# Binder design review: the helical face of HPr

The surface this binder covers on the bacterial phosphocarrier protein HPr is formed mostly by helices. It has a hydrophobic patch bordered by serine and threonine, and beside that a rim of charged side chains.

Target sequence: MAVIERDAQIVNPLGMHVRPGAEFVKVANKFQSAIEVHKDGVVVNGKSILGMMTLAAECGSSIHIKTDGDDAEQAMAALLELVAAGFHEMHLKPQAKEKEDA

Starting binder sequence: SLARILLIIAQVREVLGAAEPVLKYPEVKDQYEKVRKLLDYFIENAMGMSDEEVQEMVDKFDVLNMKLIALIFEKEAIDANN

Predicted structure:
């Protein structure tokens, strides 16, 4: 039984929106460990889609991941790999920046 | 609080929006409607809920949303192969 804590940087251009949040939860649910994600004093359940969306973590920001359980090392490794891969969205560009149609 | 309630509503609507490209699949539409019905209930009743009751609703949304998103990913993969 282990408690692992690591920081990870959000690198995908769109940041933590519905699909990255769902991918995080999908990976987290493969493991029995409890998973928490922290940002700016907010703590969320890493197995909650709505929780992950609450972080509103933008590209370039950091999140702090905590895994706690018998498979905590494996859970952390999988989650860090997903975050480092930008949730497989490195090719996507933010669309909301053009709201004023300039 | 009101701010938390509004955030939950916006987040669930964002999940529902992600389903739109694959609503042609009956399984997706069925699960979409389950999420939509729970959202309608929450919108109607949330102002009277305690913080604990709101969290219980979040937990219910998480269950339904996880099923919907799994279906979305499955059908997107089918569409990508066609």
């Amino acid at each position: 039984m282990a408690v692992i804590e690591r920081d990870a940087q959000i690198v995908n251009p769109l940041g933590m929106h519905v699909r990255p949040g769902a991918e995080f939860v999908k990976v987290a649910n493969k493991f029995q460990s409890a998973i928490e994600v922290h940002k700016d004093g907010v703590v969320v359940n890493g197995k909650s889609i709505l929780g992950m969306m609450t972080l509103a973590a933008e590209c370039g920001s950091s999140i702090h991941i905590k895994t706690d359980g018998d498979d905590a090392e494996q859970a952390m490794a999988a989650l860090l790999e997903l975050v480092a891969a930008g949730f497989h969205e490195m090719h996507l560009k933010p669309q909301a920046k053009e709201k004023e149609d300039a | 609080s009101l701010a938390r309630i509004l955030l939950i509503i916006a987040q669930v609507r964002e999940v529902l929006g992600a389903a739109e490209p694959v609503l042609k699949y009956p399984e997706v539409k069925d699960q979409y409607e389950k999420v939509r019905k729970l959202l309608d209930y929450f919108i109607e009743n949330a102002m009277g809920m305690s913080d604990e009751e709101v969290q219980e609703m979040v937990d219910k949304f998480d269950v339904l949303n996880m099923k919907l998103i799994a279906l979305i990913f499955e059908k997107e993969a089918i569409d990508a192969n066609n």

The patch comprises target V18, I49, L50 and M53, and the rim comprises target R19, E23 and K26. The 82-residue minibinder lays its first and third helices across this surface. All structures and binding changes described here are computed predictions, not laboratory measurements. Each variant is compared with its parent sequence, the best design up to that point.

## The edges of the site

The first variant combines E14T, A18M and E76S. On helix 1, binder E14 rests against target V18 and M53, and binder A18 only grazes target V18. On helix 3, binder E76 forms a salt bridge with target R19. Against HPr, these replacements make for a far better predicted binder, which becomes the parent sequence. T14 keeps the M53 contact, M18 packs against target V18, and S76 gives up the salt bridge. Fuller hydrophobic coverage may explain the gain, but this variant cannot apportion the credit.

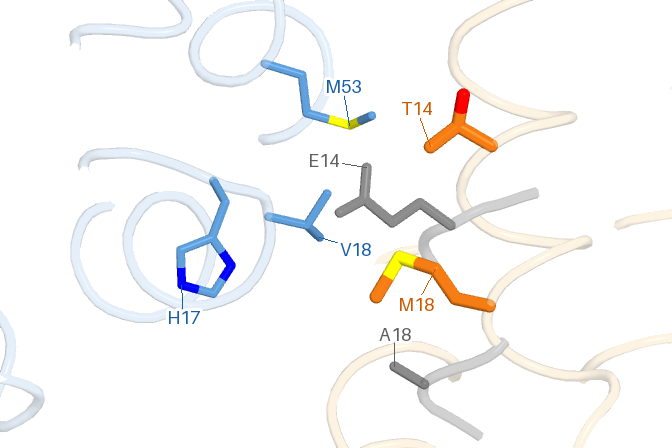
Binder E14T and A18M beside target H17, V18 and M53, with old side chains in gray, new ones in orange and target residues in blue. Dashes in these pictures mark polar contacts in a single prediction; the discussion ignores those that don't recur across predictions.

## Helix 1 over the hydrophobic patch

V15W replaces a binder valine that lies against target M53. Once it is made, the binder is expected to grip far more loosely than the parent sequence does. No reliable bound arrangement emerges, so new contacts are unknown. The indole may be too large for the space between the helix and the patch.

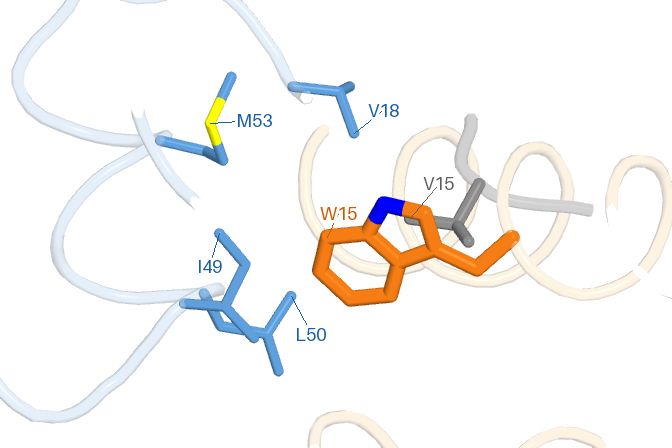
Binder V15W with target V18, I49, L50 and M53.

M18A takes away the binder methionine that covers target V18. Should it be made, predicted recognition of the target deteriorates sharply. The binder can no longer be placed with confidence. Because this reverses just one of the earlier replacements, it shows that the parent sequence depends on M18, probably because methionine reaches a nonpolar surface that alanine hardly can.

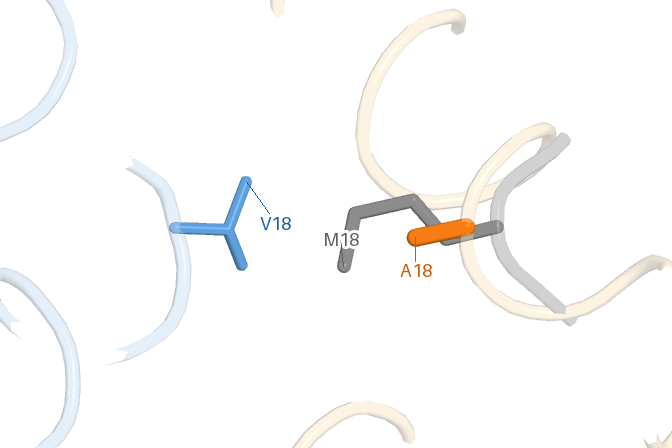
Binder M18A opposite target V18.

## Along helix 3

F73W enlarges a binder ring that, in the parent sequence, leans on target R19. The computed verdict on binding is much worse. With no dependable model of the complex, the cause is uncertain, though a larger aromatic group may fit poorly on the charged rim.

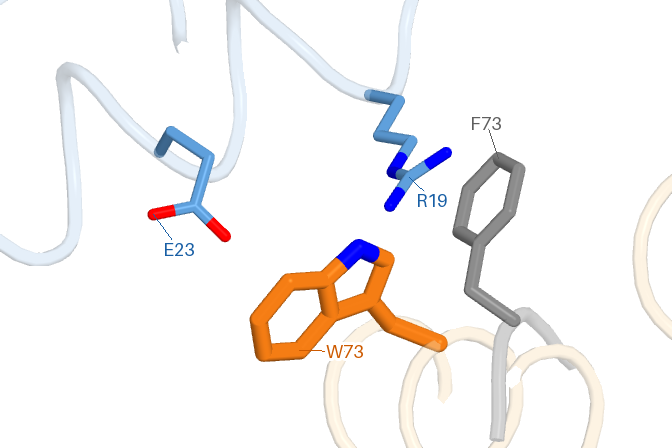
Binder F73W near target R19 and E23.

N65D puts a negative charge on a binder residue that only brushes target I49 and L50. Relative to the parent sequence, it is predicted to bind about the same, and it is not kept. D65 is just as marginal a contact, which probably explains the indifference.

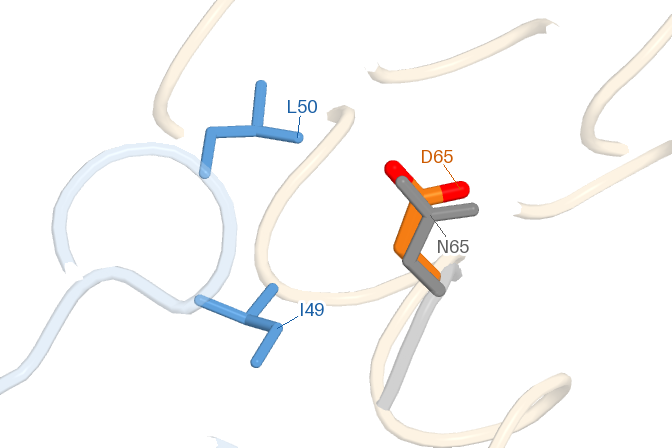
Binder N65D beside target I49 and L50.

## Around target S48, L50 and T54

Q11K alters a helix 1 glutamine that packs against target L50 and M53 while hydrogen bonding to target T54 and the L50 backbone. With lysine introduced, predicted affinity falls steeply, and the binder finds no convincing placement. Glutamine's amide can both donate and accept hydrogen bonds. Lysine only donates, and would presumably bring a charge into largely nonpolar surroundings.

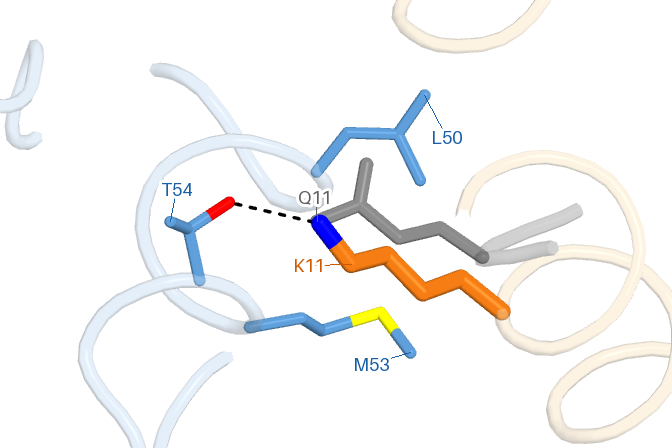
Binder Q11K with target L50, M53 and T54.

F61H, D62P and F73K change helix 3 together. Binder F61 touches target L50, and binder F73 touches target R19. Binder D62 sits against target S48 and I49, hydrogen bonding to S48 and to the backbone of I49 and L50. The combination makes for a far worse binder in the prediction, with no trustworthy complex to inspect. Proline cannot supply aspartate's hydrogen bonds and tends to disrupt helices, so it is a plausible culprit, although its effect is not isolated.

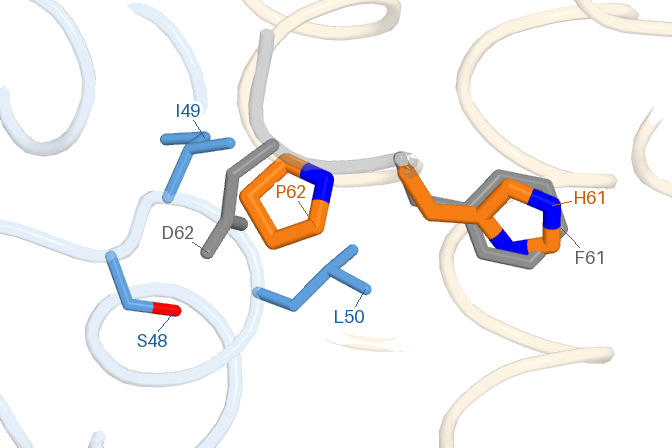
Binder D62P and F61H, laid onto the parent's pose, with target S48, I49 and L50.

The next variant carries L7H and T14Y on helix 1 and V58Y on helix 3. In the parent sequence, L7 skims target T54, T14 meets target M53, and V58 meets target L50. Once these replacements are made, the modelled grip is far looser. H7 hydrogen bonds to target T54, and Y14 contacts target V18 instead of M53. Y58 keeps the L50 contact and adds hydrogen bonds to target S48 and the G51 backbone. However, binder F61 loses target L50 and binder D62 stops packing against target I49, suggesting that the new bonds come at the expense of the existing fit.

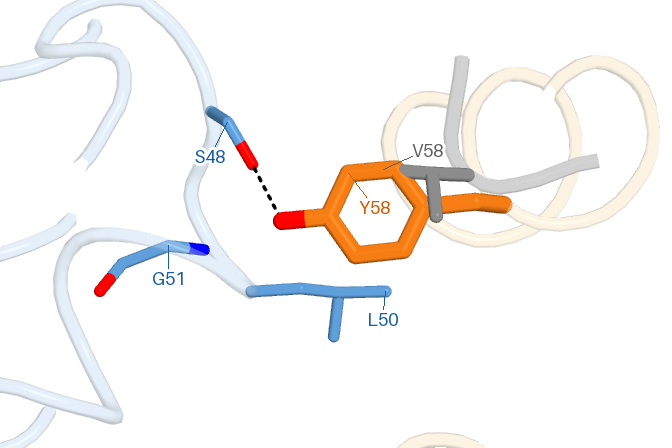
Binder V58Y with target S48, L50 and G51.

Q11S, D62V and I69F replace the binder's hydrogen-bonding residues around target S48, L50 and T54, along with a helix 3 isoleucine that touches target V18 and I49. Should all three be made, recognition is expected to deteriorate greatly. The bound arrangement is too uncertain to read. Serine's short reach, valine's lack of a polar group and phenylalanine's bulk could each contribute.

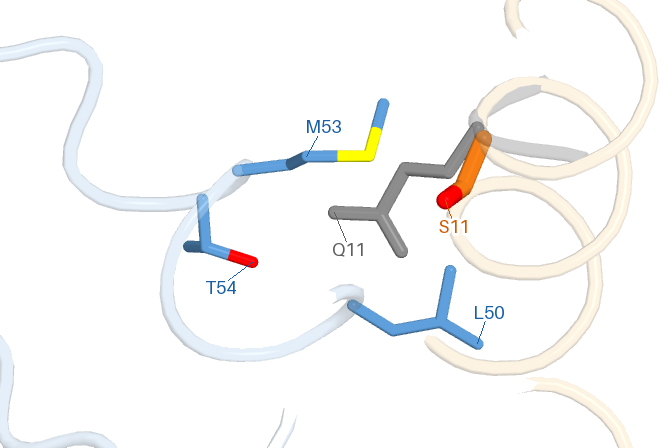
Binder Q11S, superimposed on the parent's pose, with target L50, M53 and T54.

## The charged rim

F73E exchanges the binder ring lying on target R19 for a carboxylate. The predicted verdict is improved binding, and this variant becomes the parent sequence. E73 still rests against R19, and binder I69 gains contact with target A22. Glutamate probably suits the neighborhood of target R19 and K26 well enough to offset the like charge of nearby target E23.

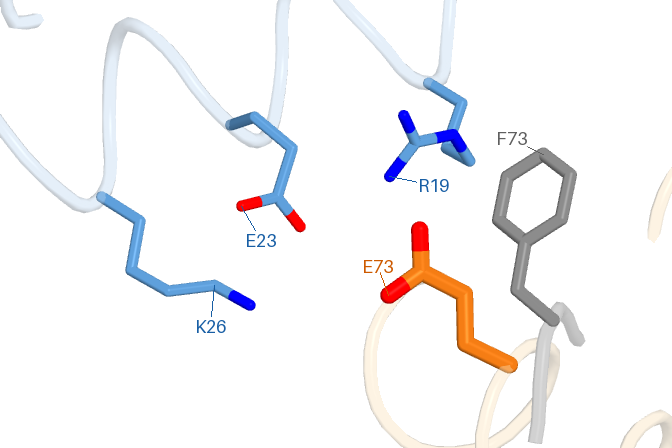
Binder F73E among target R19, E23 and K26.

S76E returns the starting glutamate to a helix 3 position where serine makes no lasting contact. Relative to the parent sequence, it is predicted to bind better, and it is carried forward. E76 again forms a salt bridge with target R19. Binder E73 also pairs with target K26, and binder M18 reaches R19. Charge complementarity is the likely reason, and the first variant may have gained in spite of E76S.

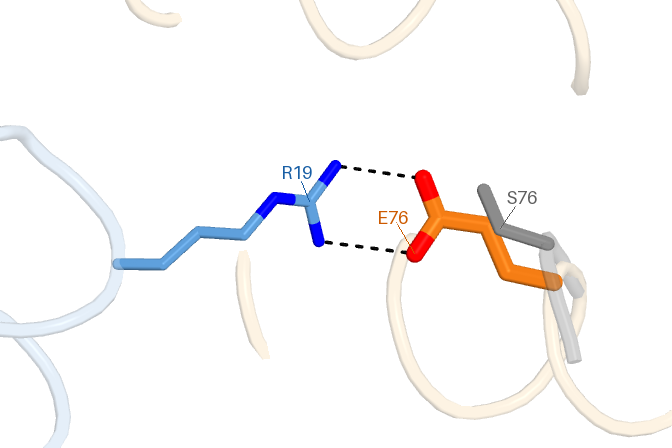
Binder S76E opposite target R19.

## Over target L50 and M53

V15Y places a phenol ring where the binder's valine touches target M53. With it introduced, computed affinity drops a long way. Y15 contacts target V18, I49, L50 and M53, so touching more of the target does not ensure a better fit. As with tryptophan, the likely difficulty is a large ring in a space suited to a compact side chain.

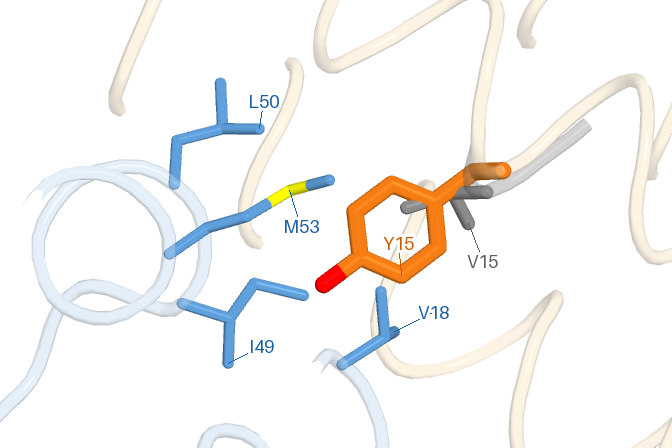
Binder V15Y against target V18, I49, L50 and M53.

Q11I, V58M and E76T act on the binder glutamine bonded to target L50 and T54, the valine against L50, and the glutamate paired with target R19. Together they make for a much worse predicted binder. I11 retains only the contact with target M53, M58 stays on L50, and T76 has no stable partner. Binder V12, T14 and M18 also lose contact with target L50, M53 and R19, respectively. The missing hydrogen bonds and salt bridge probably both matter, though their shares cannot be separated.

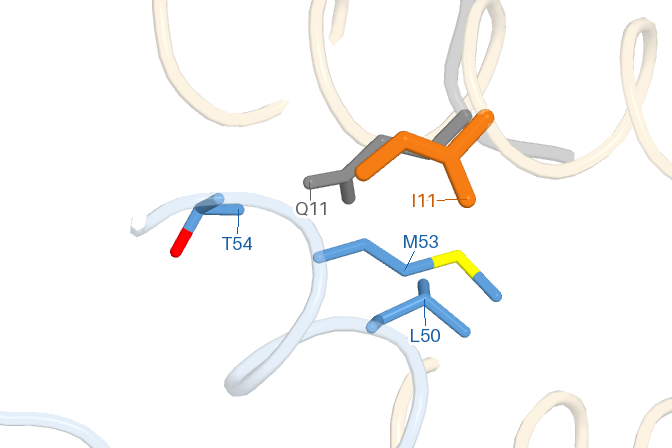
Binder Q11I with target L50, M53 and T54.

## Around target R19

I72D introduces an acid at a helix 3 position that scarcely reaches target R19. Once it is made, the binder is expected to hold the target more loosely than the parent sequence does. D72 forms a salt bridge with R19, and binder I69 gains target V18 and I49, so the contacts do not explain the loss. Crowding of negative charge near binder E73 and E76, or aspartate's low helix propensity, might be responsible.

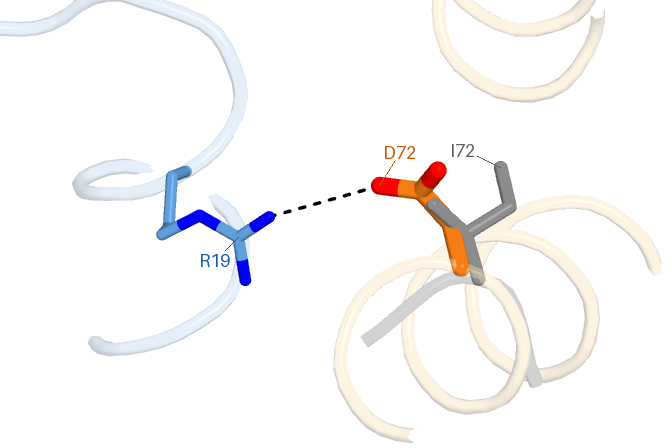
Binder I72D beside target R19.

E76F substitutes an aromatic ring for the binder's salt-bridge partner of target R19. Should it be made, modelled recognition deteriorates severely. F76 only grazes the arginine, and binder M18 loses it, although binder I69 picks up target V18. Together with the serine comparison, this suggests that the value of position 76 lies in its negative charge.

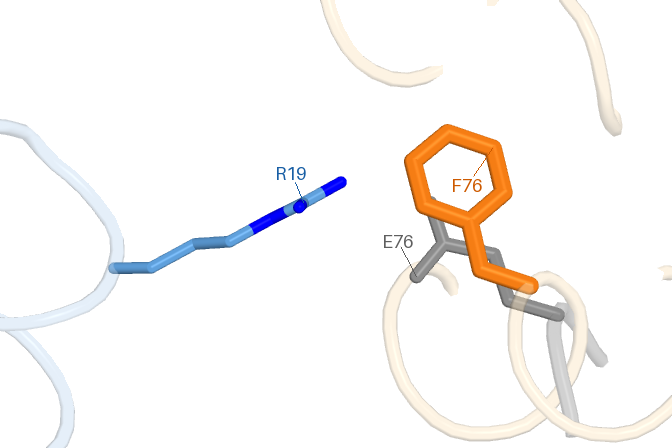
Binder E76F near target R19.

## Outside the contact surface

D30N neutralizes a binder aspartate on helix 2 that has no regular contact with the target. The computed verdict is essentially steady binding, and the parent sequence stays. N30 likewise makes no contact, so its charge probably matters little to the interface.

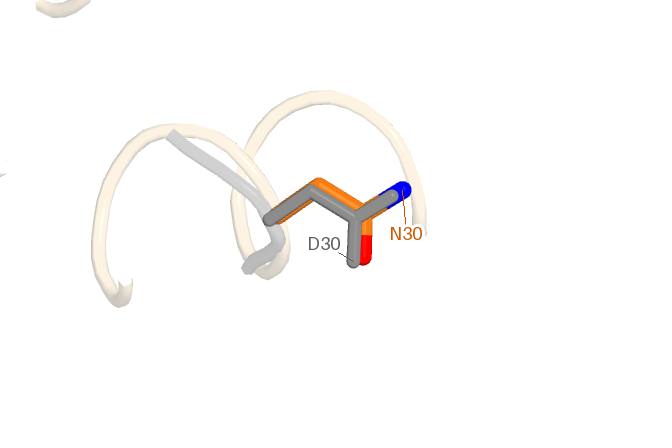
Binder D30N, with no target residue near enough to draw.

A19G, M47E and M49F fall in the binder's helix 1, helix 2 and a loop, and none of the old residues consistently touches the target. Relative to the parent sequence, the variant is predicted to bind much the same, and it is not adopted. The new residues also stay clear of the target, which presumably explains why such different chemistry is tolerated.

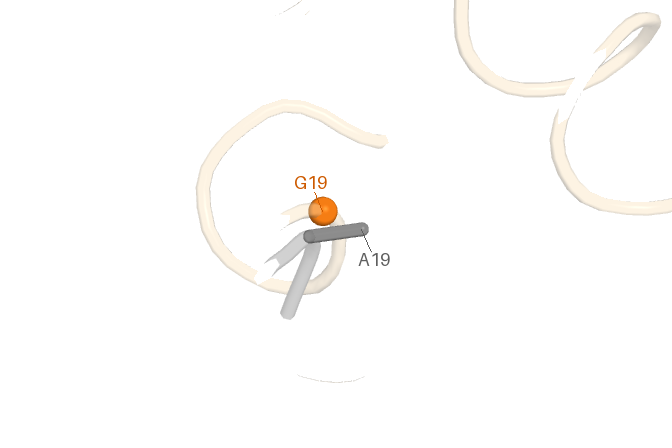
Binder A19G, with no target residue close enough to show.

## The middle of the interface

M66W replaces a helix 3 methionine that lies across target A22, V25, K26 and I49. With tryptophan introduced, predicted affinity falls sharply. W66 keeps V25, K26 and I49 but loses A22, while binder I69 gains target I49. A flexible chain probably follows this surface better than a broad, rigid ring.

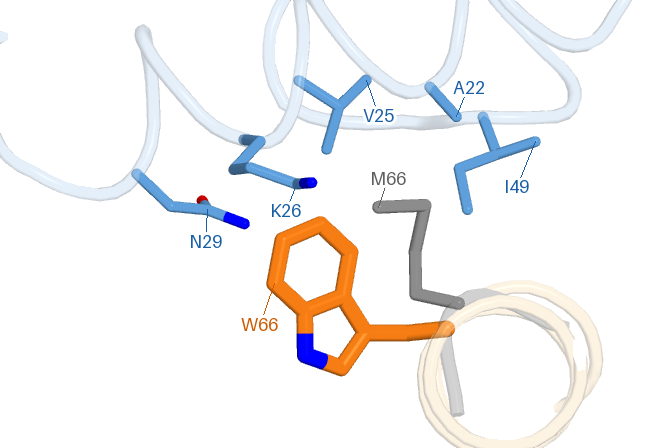
Binder M66W with target A22, V25, K26, N29 and I49.

Q11F puts a nonpolar ring in place of the binder amide that hydrogen bonds to target T54 and the L50 backbone. Against HPr, it makes for a far worse predicted binder. F11 spreads over target V18, I49, L50 and M53, and binder I69 gains V18, but the hydrogen bonds vanish. Binder V12 also comes off L50, and binder T14 and V15 come off M53. The ring appears to remove a polar anchor while displacing its neighbors.

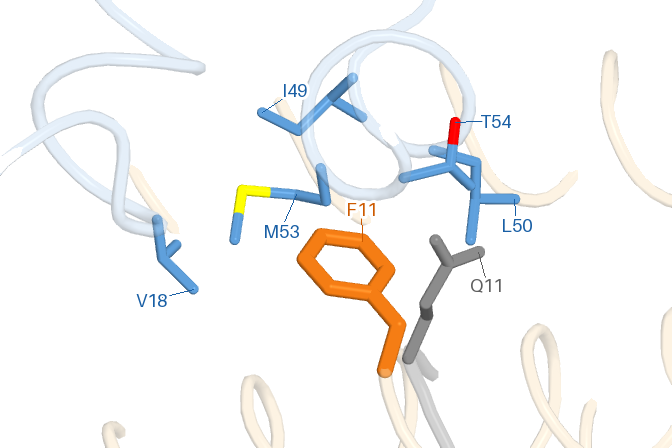
Binder Q11F with target V18, I49, L50, M53 and T54.

## The interface as a whole

The best design in the series is the parent sequence reached with S76E. It differs from the start by E14T, A18M and F73E, is predicted to bind far better, and has a confidently modelled interface.

Final binder sequence: SLARILLIIAQVRTVLGMAEPVLKYPEVKDQYEKVRKLLDYFIENAMGMSDEEVQEMVDKFDVLNMKLIALIEEKEAIDANN

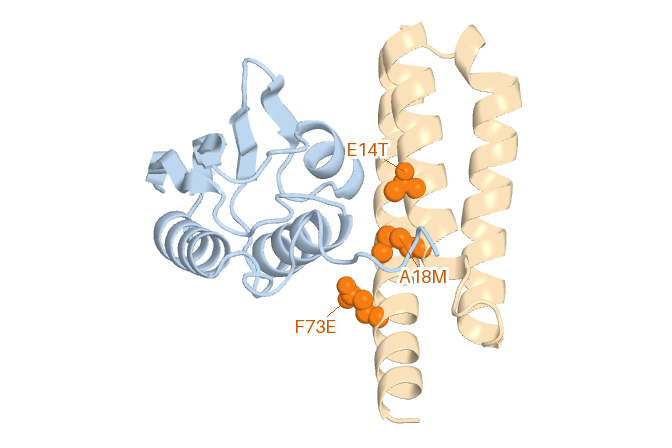
The whole final complex, with the target in pale blue, the binder in pale orange and side chains that differ from the start as orange spheres.

The predictions favor polar anchors at the borders of the hydrophobic patch. Binder Q11 bonds to target T54 and the L50 backbone, and neither lysine nor phenylalanine substitutes for it. Binder D62 bonds to target S48 and the backbone of I49 and L50. It looks worth preserving, although it is only ever replaced alongside other residues.

Over the patch, they favor well-fitted, mostly nonpolar side chains. Binder V12, V58 and F61 surround target L50, while binder T14 and the compact V15 meet target M53. Flexible methionines suit binder position 18, over target V18 and R19, and position 66, between target I49 and the helix bearing A22 and V25. At the rim, the preference is for glutamates at binder 73 and 76, facing target K26 and R19, respectively.

The predictions argue against large aromatic rings at binder 11, 15, 66, 73 and 76, against trimming M18 to alanine, and against adding aspartate at 72. The replacements tried outside the contact surface offer no expected gain, and an added contact is worth little if it disturbs the anchors or the packing around them.